The starting design is a nanobody that sits against the strands of a fibronectin type III domain-containing protein from the Terrabacteria group, held mainly through its CDR3 loop.

Target: MTCRTTSSKRLKKLYSKNRAKLQADSKTESSRKLLPEAPQNLSFTATTDSVTVDWTAVDGATSYKVYRGADKVFYKEVTDPTCVLTDIAPDTPLTVNVTAVNEAGESPMSEIVTHTTAE

Starting design: QVQLVESGGGLVRPGGSLRLSCAASGSDFKITYMGWYRQAPGKQRELVARITETGTTRYADSVKGRFTISRDNAKNAVYLQMNSLKPEDTAVYYCNALVLDHRYKAYWGQGTQVTVSS

This is the structural model for those sequences.
């Protein structure tokens, strides 16, 4: 079982980036890959037919998924903590949800109800 | 800079009532809508009720007719009157507000526990 146990010394060879990382032993822990935290500090600006939603970047996220409407239909996956949603009627609310994604998976949703401006 | 503080949660028997309160504090700001979400253990957070500055309301289907949201714009406060409570209403209830400063930004309270149990 442990005769060639991966030692902490081998683990130290991994780049710190890869150290988001792996089992150390316990010692006997396999690498835990935590899901990202849900995005925070959602905010938006709007035009008559679009909204731009922004949030605080999530540590370790490789991307963000944006979901449109009350039915939370997938809209777009982006790498920056911002997204423009278009083709909205003037003076119209639109629910937006955002998740963060890392190698472990997808965070819970964070919701903001946006609203376009009137003509 | 805006902080939301909930109160009014607690333990109540089925059929009972509770009134949740949430007040916003901080620097100068304008709140466009306020509302309540809830999260039961192991479930995703869901909308319960929302009210706009002009008084337009929206409710989850599961609470219509039992819960009433209201708002005091002068106090920057929102209230949720919860009547005819059921065990399935057990959750942490979170206050939510959309605030206009330069941008519209969503704020959340820390949550208040509501438990409905015999």

Numbering is sequential along each chain. All structures and binding changes here come from computer prediction, not from experiment.

In CDR3, Tyr104 and Ala106 form backbone hydrogen bonds with the target's Phe44 and Leu42, and Arg103 makes a salt bridge to its Asp54. Nearby, the binder's Leu98 rests against target Phe44 and Ile112. Outside the loop, Tyr37 hydrogen-bonds to the target's Glu111, while Tyr33 and Arg50 meet its Val113. Each candidate mutates the working design, the best so far, and is compared with it.

## Candidate 1: R103I

Arg103 hydrogen-bonds to the target's Ser43 and Thr52 backbone, lies against Phe44 and Thr45, and pairs with Asp54. The predicted effect of R103I on affinity is strongly detrimental. No reliable pose emerges, probably because a short hydrocarbon side chain can supply neither the charge nor the hydrogen bond donors this polar patch uses.

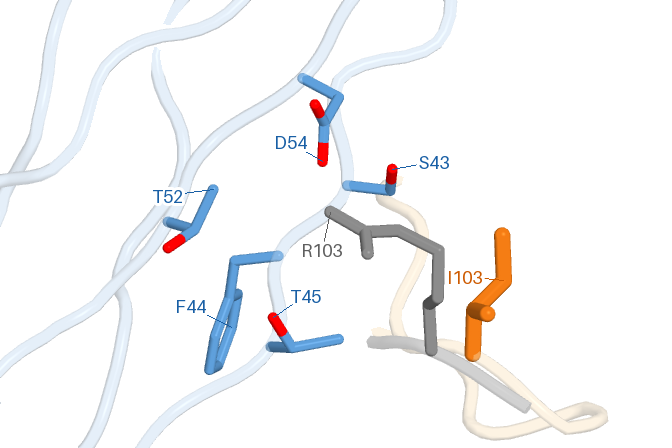
R103I overlaid on the earlier pose near target Ser43, Thr52 and Asp54, with the old side chain gray, the new one orange and target residues blue. Dashes in these pictures mark polar contacts in a single prediction; the text follows the consensus of the predictions, so the two can differ.

## Candidate 2: Y33I+Y104N

Tyr33, in CDR1, touches target Val113 and hydrogen-bonds to its backbone; Tyr104 lies against target Phe44. With Y33I+Y104N, the modelled association deteriorates sharply. The binder cannot be placed with confidence. Two aromatic rings disappear together, so neither loss can be singled out.

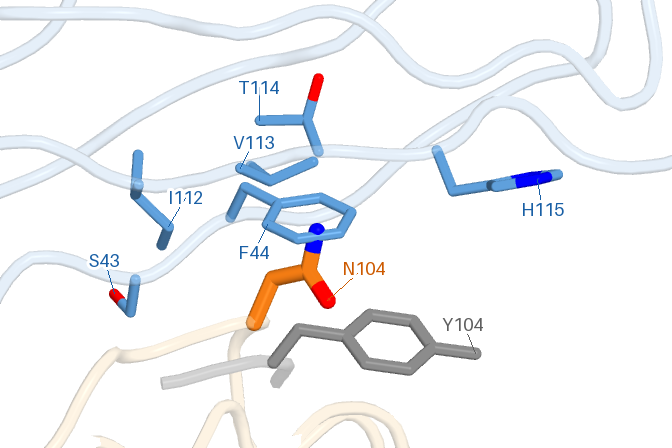
Y104N overlaid on the earlier pose near target Phe44 and Ile112.

## Candidate 3: L98W+A106Y

Leu98 and Ala106 both touch target Ile112, with Leu98 also reaching Phe44. Set against the working design, L98W+A106Y is predicted to be far worse. Its position is uncertain, and two large rings may simply overfill the space around target Ile112.

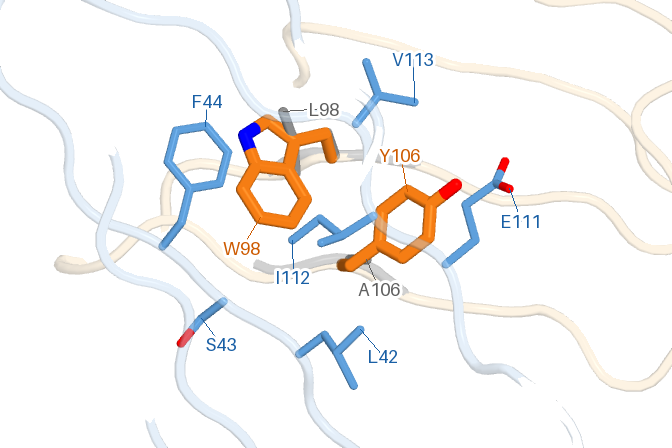
L98W+A106Y overlaid on the earlier pose near target Leu42, Phe44 and Ile112.

## Candidate 4: Y33F+Y104G

The tyrosines facing target Val113 and Phe44 change again. The binder bearing Y33F+Y104G is expected to engage the target much less tightly, and it finds no dependable pose. Glycine removes a ring and loosens the backbone, making it the likelier cause, though the mutations are not separated.

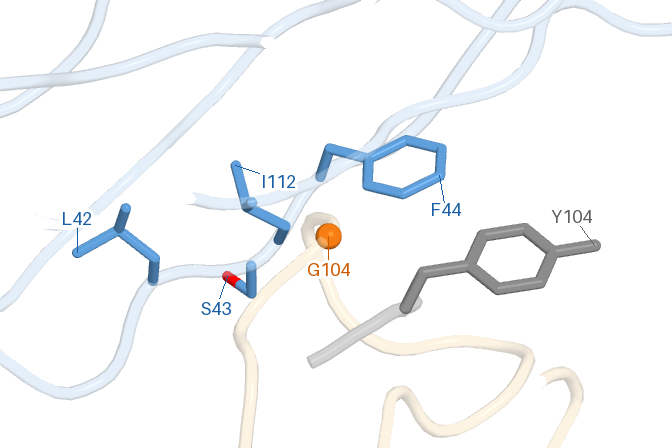
Y104G overlaid on the earlier pose near target Phe44 and Ile112.

## Candidate 5: Y33D+Y104F

Tyr33 contacts target Val113, and Tyr104 meets target Phe44 through both ring and backbone. The Y33D+Y104F substitutions enhance predicted affinity, and this becomes the working design. Phe104 keeps both interactions, while Asp33 has no consistent partner. The ring at 104 apparently suffices without its hydroxyl, and the Tyr33 contacts seem dispensable. Which mutation brings the gain remains open.

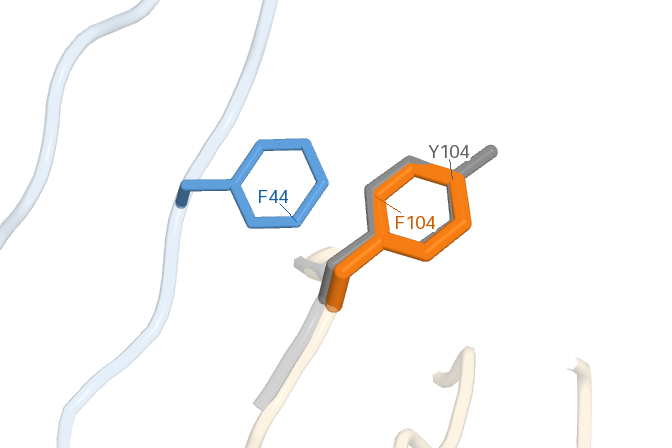
Y104F beside target Phe44.

## Candidate 6: R58K

Arg58, in CDR2, only grazes target Ala70 and Thr95. The computed effect of R58K on affinity is severely detrimental. Lys58 forms a salt bridge with target Glu111, but the binder shifts. A new ion pair may not repay a disturbed interface.

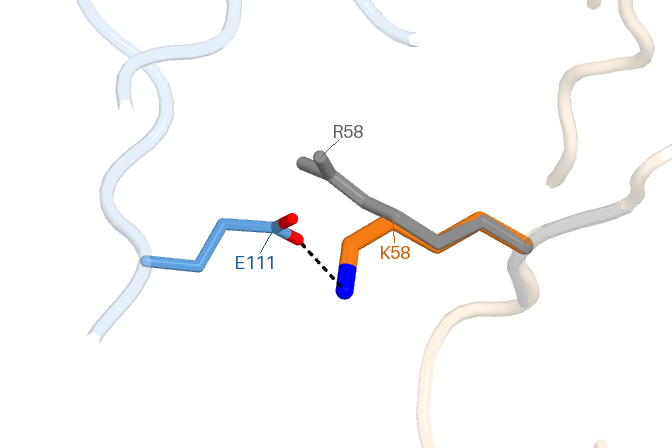
R58K near target Glu111, with the old binder overlaid on the new pose.

## Candidate 7: R103H+K105S

Arg103 holds the polar patch around target Asp54, and Lys105 lies along target Asn41 and Ser43. With R103H+K105S, the predicted association weakens greatly. No trustworthy pose remains. Histidine is shorter than arginine and mostly neutral, so losing the salt bridge is a plausible cause, although Ser105 may contribute.

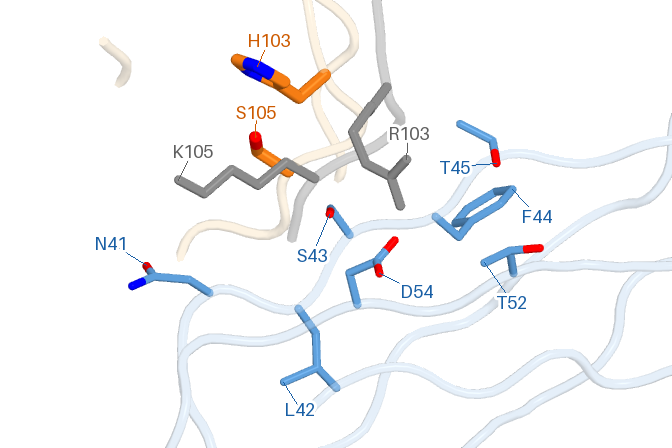
R103H+K105S overlaid on the earlier pose near target Asn41, Ser43 and Asp54.

## Candidate 8: K105R

Lys105, which touches target Asn41 and Ser43, now changes alone. K105R is predicted to bind better than the working design and is carried forward alongside Y33D+Y104F. Arg105 rests against target Ser43 with no new hydrogen bond or salt bridge, so the contacts do not explain the gain.

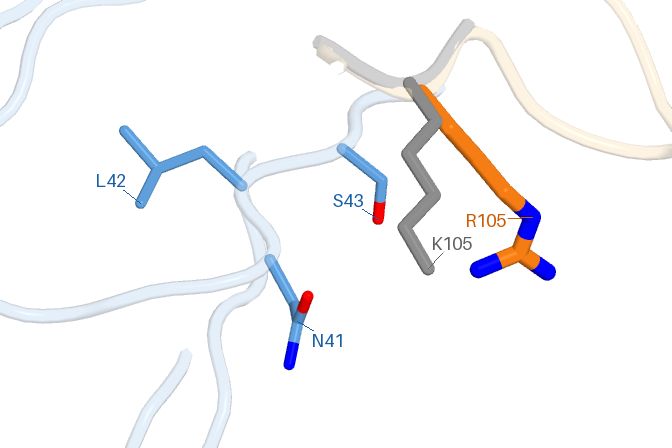
K105R beside target Asn41, Leu42 and Ser43.

## Candidate 9: R103G+F104S

Arg103 reaches target Asp54, while Phe104 lies against target Phe44. The binder bearing R103G+F104S is modelled to hold the target far less tightly. Its placement is unresolved. Backbone pairing remains chemically possible, but probably needs support from these large side chains.

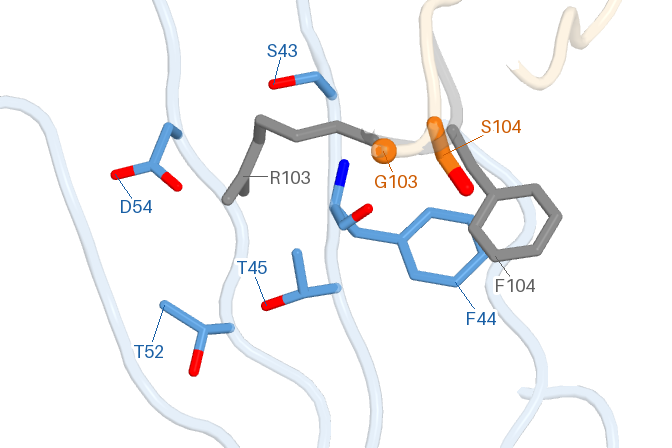
R103G+F104S overlaid on the earlier pose near target Phe44 and Asp54.

## Candidate 10: R103S+F104W

The same partners of target Asp54 and Phe44 become a serine and a tryptophan. R103S+F104W greatly reduces predicted affinity, leaving no credible pose. Serine lacks arginine's reach and charge, but this pair cannot show whether the larger ring also does harm.

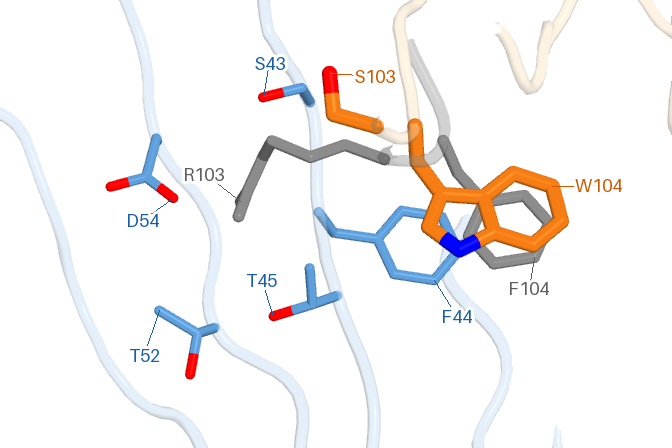
R103S+F104W overlaid on the earlier pose near target Phe44 and Asp54.

## Candidate 11: F104W

Only Phe104, the backbone and ring partner of target Phe44, changes here. The expected effect of F104W on affinity is strongly detrimental. The binder shifts: Trp104 now touches target Arg68, Ile88 and Leu94 and forms backbone hydrogen bonds with Asp87 and Ala89. The binder's framework Gln44 also loses a hydrogen bond to the backbone of target Met109. The double ring may be too large for the original site.

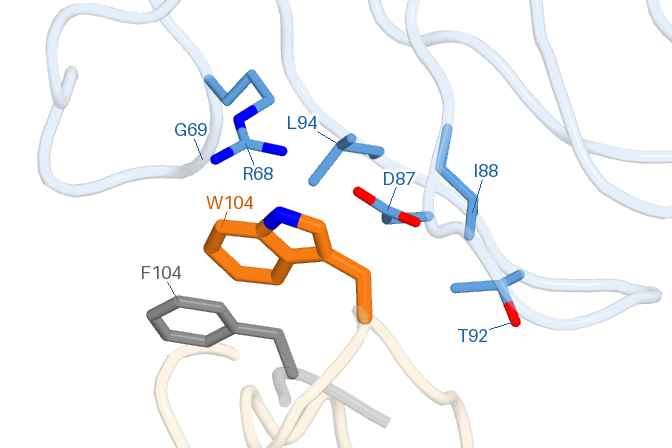
F104W near target Arg68, Asp87, Ile88 and Leu94, with the old binder overlaid on the new pose.

## Candidate 12: R103I+F104G

These mutations replace the arginine paired with target Asp54 and the ring against target Phe44. With R103I+F104G, the computed association deteriorates badly. The pose is again uncertain. R103I alone did this in an earlier design, so we learn little about glycine.

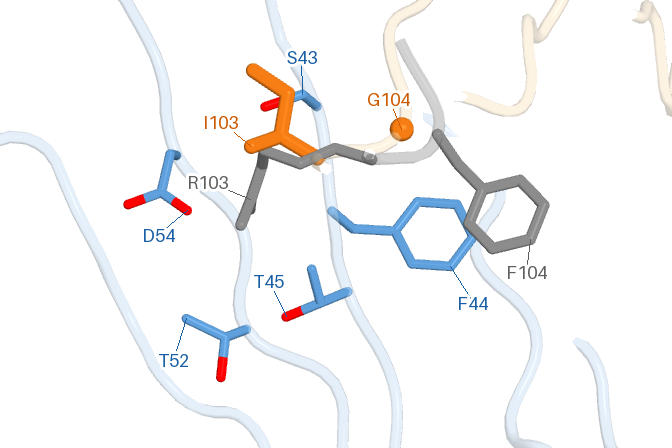
R103I+F104G overlaid on the earlier pose near target Phe44 and Asp54.

## Candidate 13: R103K+A106V

Arg103 combines its salt bridge with hydrogen bonds to target Ser43 and Thr52. Ala106 pairs with the backbone of target Leu42 and touches Ile112. R103K+A106V is predicted to be far worse than the working design.

Lys103 keeps the salt bridge to target Asp54 but neither hydrogen bond. Val106 touches target Leu42 but loses the backbone pairing and the Ile112 contact, and the bond from binder Gln44 to target Met109 also goes. Charge alone may be insufficient at 103, or branched valine may disturb the pairing, or both.

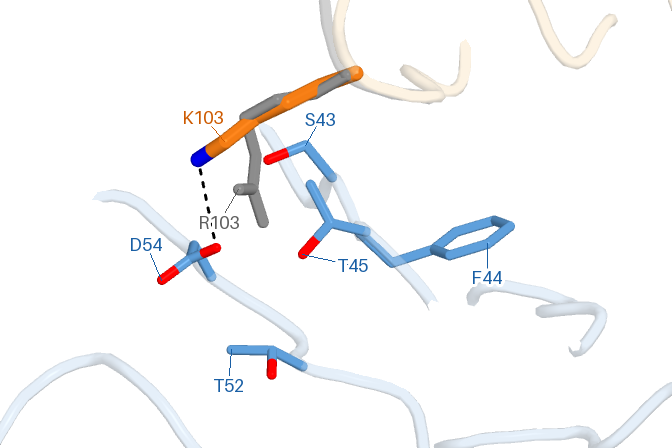
R103K beside target Ser43, Thr45, Thr52 and Asp54.

## Candidate 14: R105L

Arg105 lies against target Ser43. The binder bearing R105L is predicted to engage the target much less tightly. Leu105 still touches that serine, so the contacts offer no explanation. The order of arginine, then lysine, then leucine suggests a preference for a long, positive side chain.

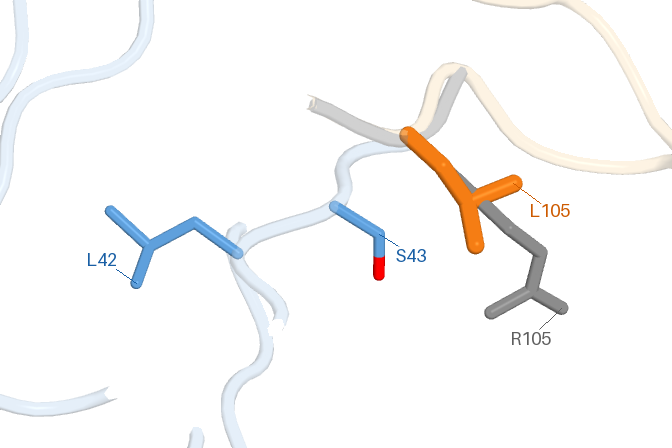
R105L beside target Leu42 and Ser43.

## Candidate 15: L98F+R105K

Leu98 sits against target Phe44 and Ile112, and Arg105 against target Ser43. L98F+R105K sharply reduces modelled affinity, and no convincing pose is found. Restoring lysine undoes an earlier gain, but candidate 5 bound in the model with that residue. Suspicion therefore falls on Phe98, whose ring may crowd the site.

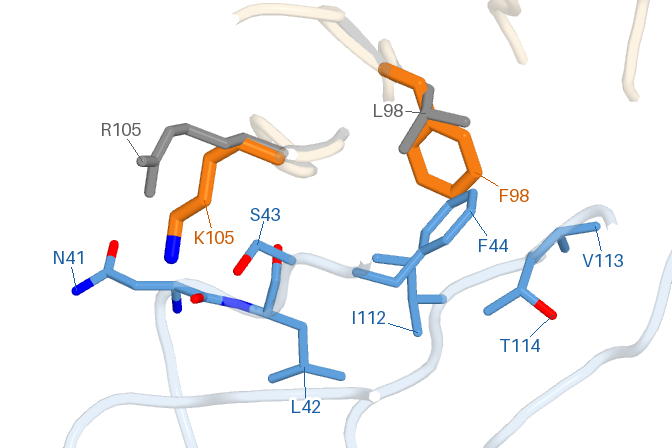
L98F+R105K overlaid on the earlier pose near target Ser43, Phe44 and Ile112.

## Candidate 16: F104H+A106V

Phe104 and Ala106 supply the backbone hydrogen bonds to target Phe44 and Leu42. The predicted effect of F104H+A106V on affinity is heavily detrimental. The binder has no well-defined position. A more polar ring and a branched side chain could each unsettle the pairing.

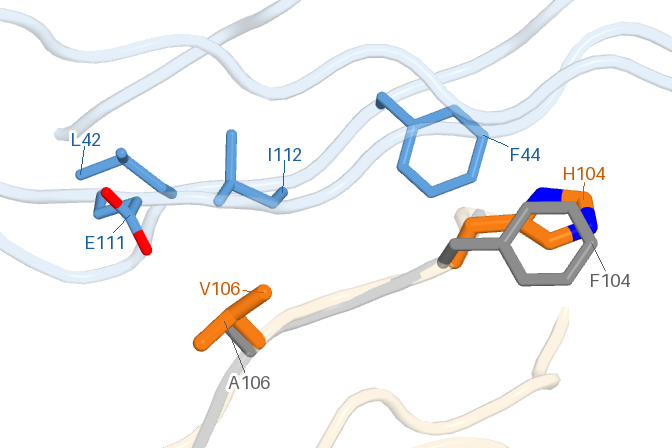
F104H+A106V near target Leu42, Phe44 and Ile112.

## Candidate 17: R58Q

Arg58 just brushes target Ala70. With R58Q, the modelled association worsens greatly. The binder adopts a different pose, with Gln58 skimming target Val113. Both replacements at 58 move the binder, suggesting that arginine helps set its orientation, though such faint contact does not show how.

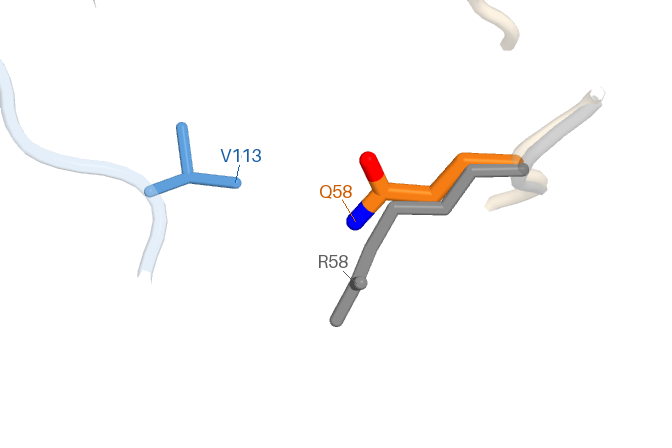
R58Q near target Val113, with the old binder overlaid on the new pose.

## Candidate 18: R50Y

Arg50, in CDR2, rests against target Val113. R50Y is predicted to be about equivalent to the working design and is not carried forward. Tyr50 touches target Pro93 as well as Val113. Target His115 gains a hydrogen bond from binder Asp33 and a contact with binder Thr52, but Ala106 loses its backbone bond to target Leu42. The gains and the loss may cancel.

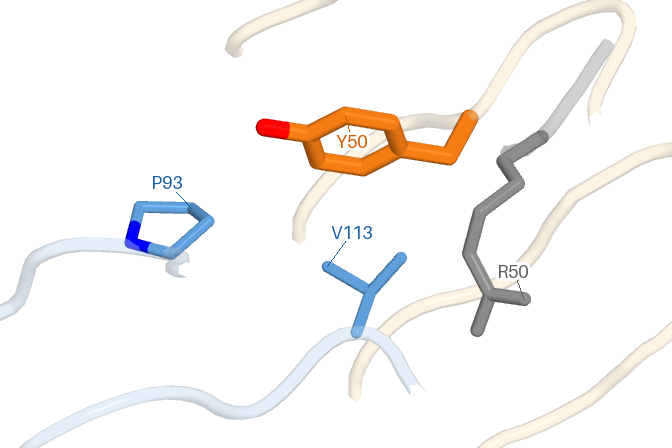
R50Y beside target Pro93 and Val113.

## The final design

The best design is candidate 8, carrying Y33D+Y104F+K105R. It is predicted to bind far better than the start, with a confidently modelled interface.

Final design: QVQLVESGGGLVRPGGSLRLSCAASGSDFKITDMGWYRQAPGKQRELVARITETGTTRYADSVKGRFTISRDNAKNAVYLQMNSLKPEDTAVYYCNALVLDHRFRAYWGQGTQVTVSS

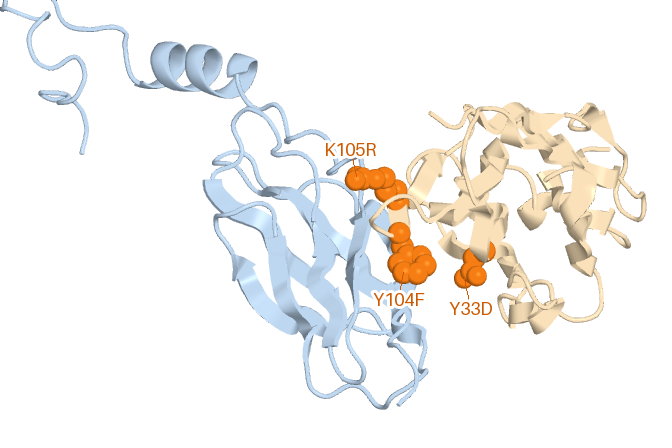
The final complex, with the target pale blue, the binder pale orange and the side chains that differ from the start as orange spheres.

## What the target wants

The predictions favor a CDR3 that pairs its backbone with target Leu42 and Phe44. At binder position 103 they favor arginine, which reaches target Ser43, Thr52 and Asp54 at once. Position 104 suits phenylalanine or tyrosine against target Phe44, and arginine is the best residue tried at 105. Leu98 and Ala106 provide compact nonpolar surfaces against target Ile112.

Outside the loop, the binder's Tyr37 and Gln44 hydrogen-bond to target Glu111 and the Met109 backbone, though neither was varied. Position 50 accepts arginine or tyrosine against target Val113, position 33 needs no steady contact, and Arg58 is worth keeping despite its slight contact.

The predictions argue against replacing Arg103, and against tryptophan at 104 or leucine at 105. With less certainty, since these mutations came in pairs, they also disfavor small or polar residues at 104 and extra bulk at 98 or 106.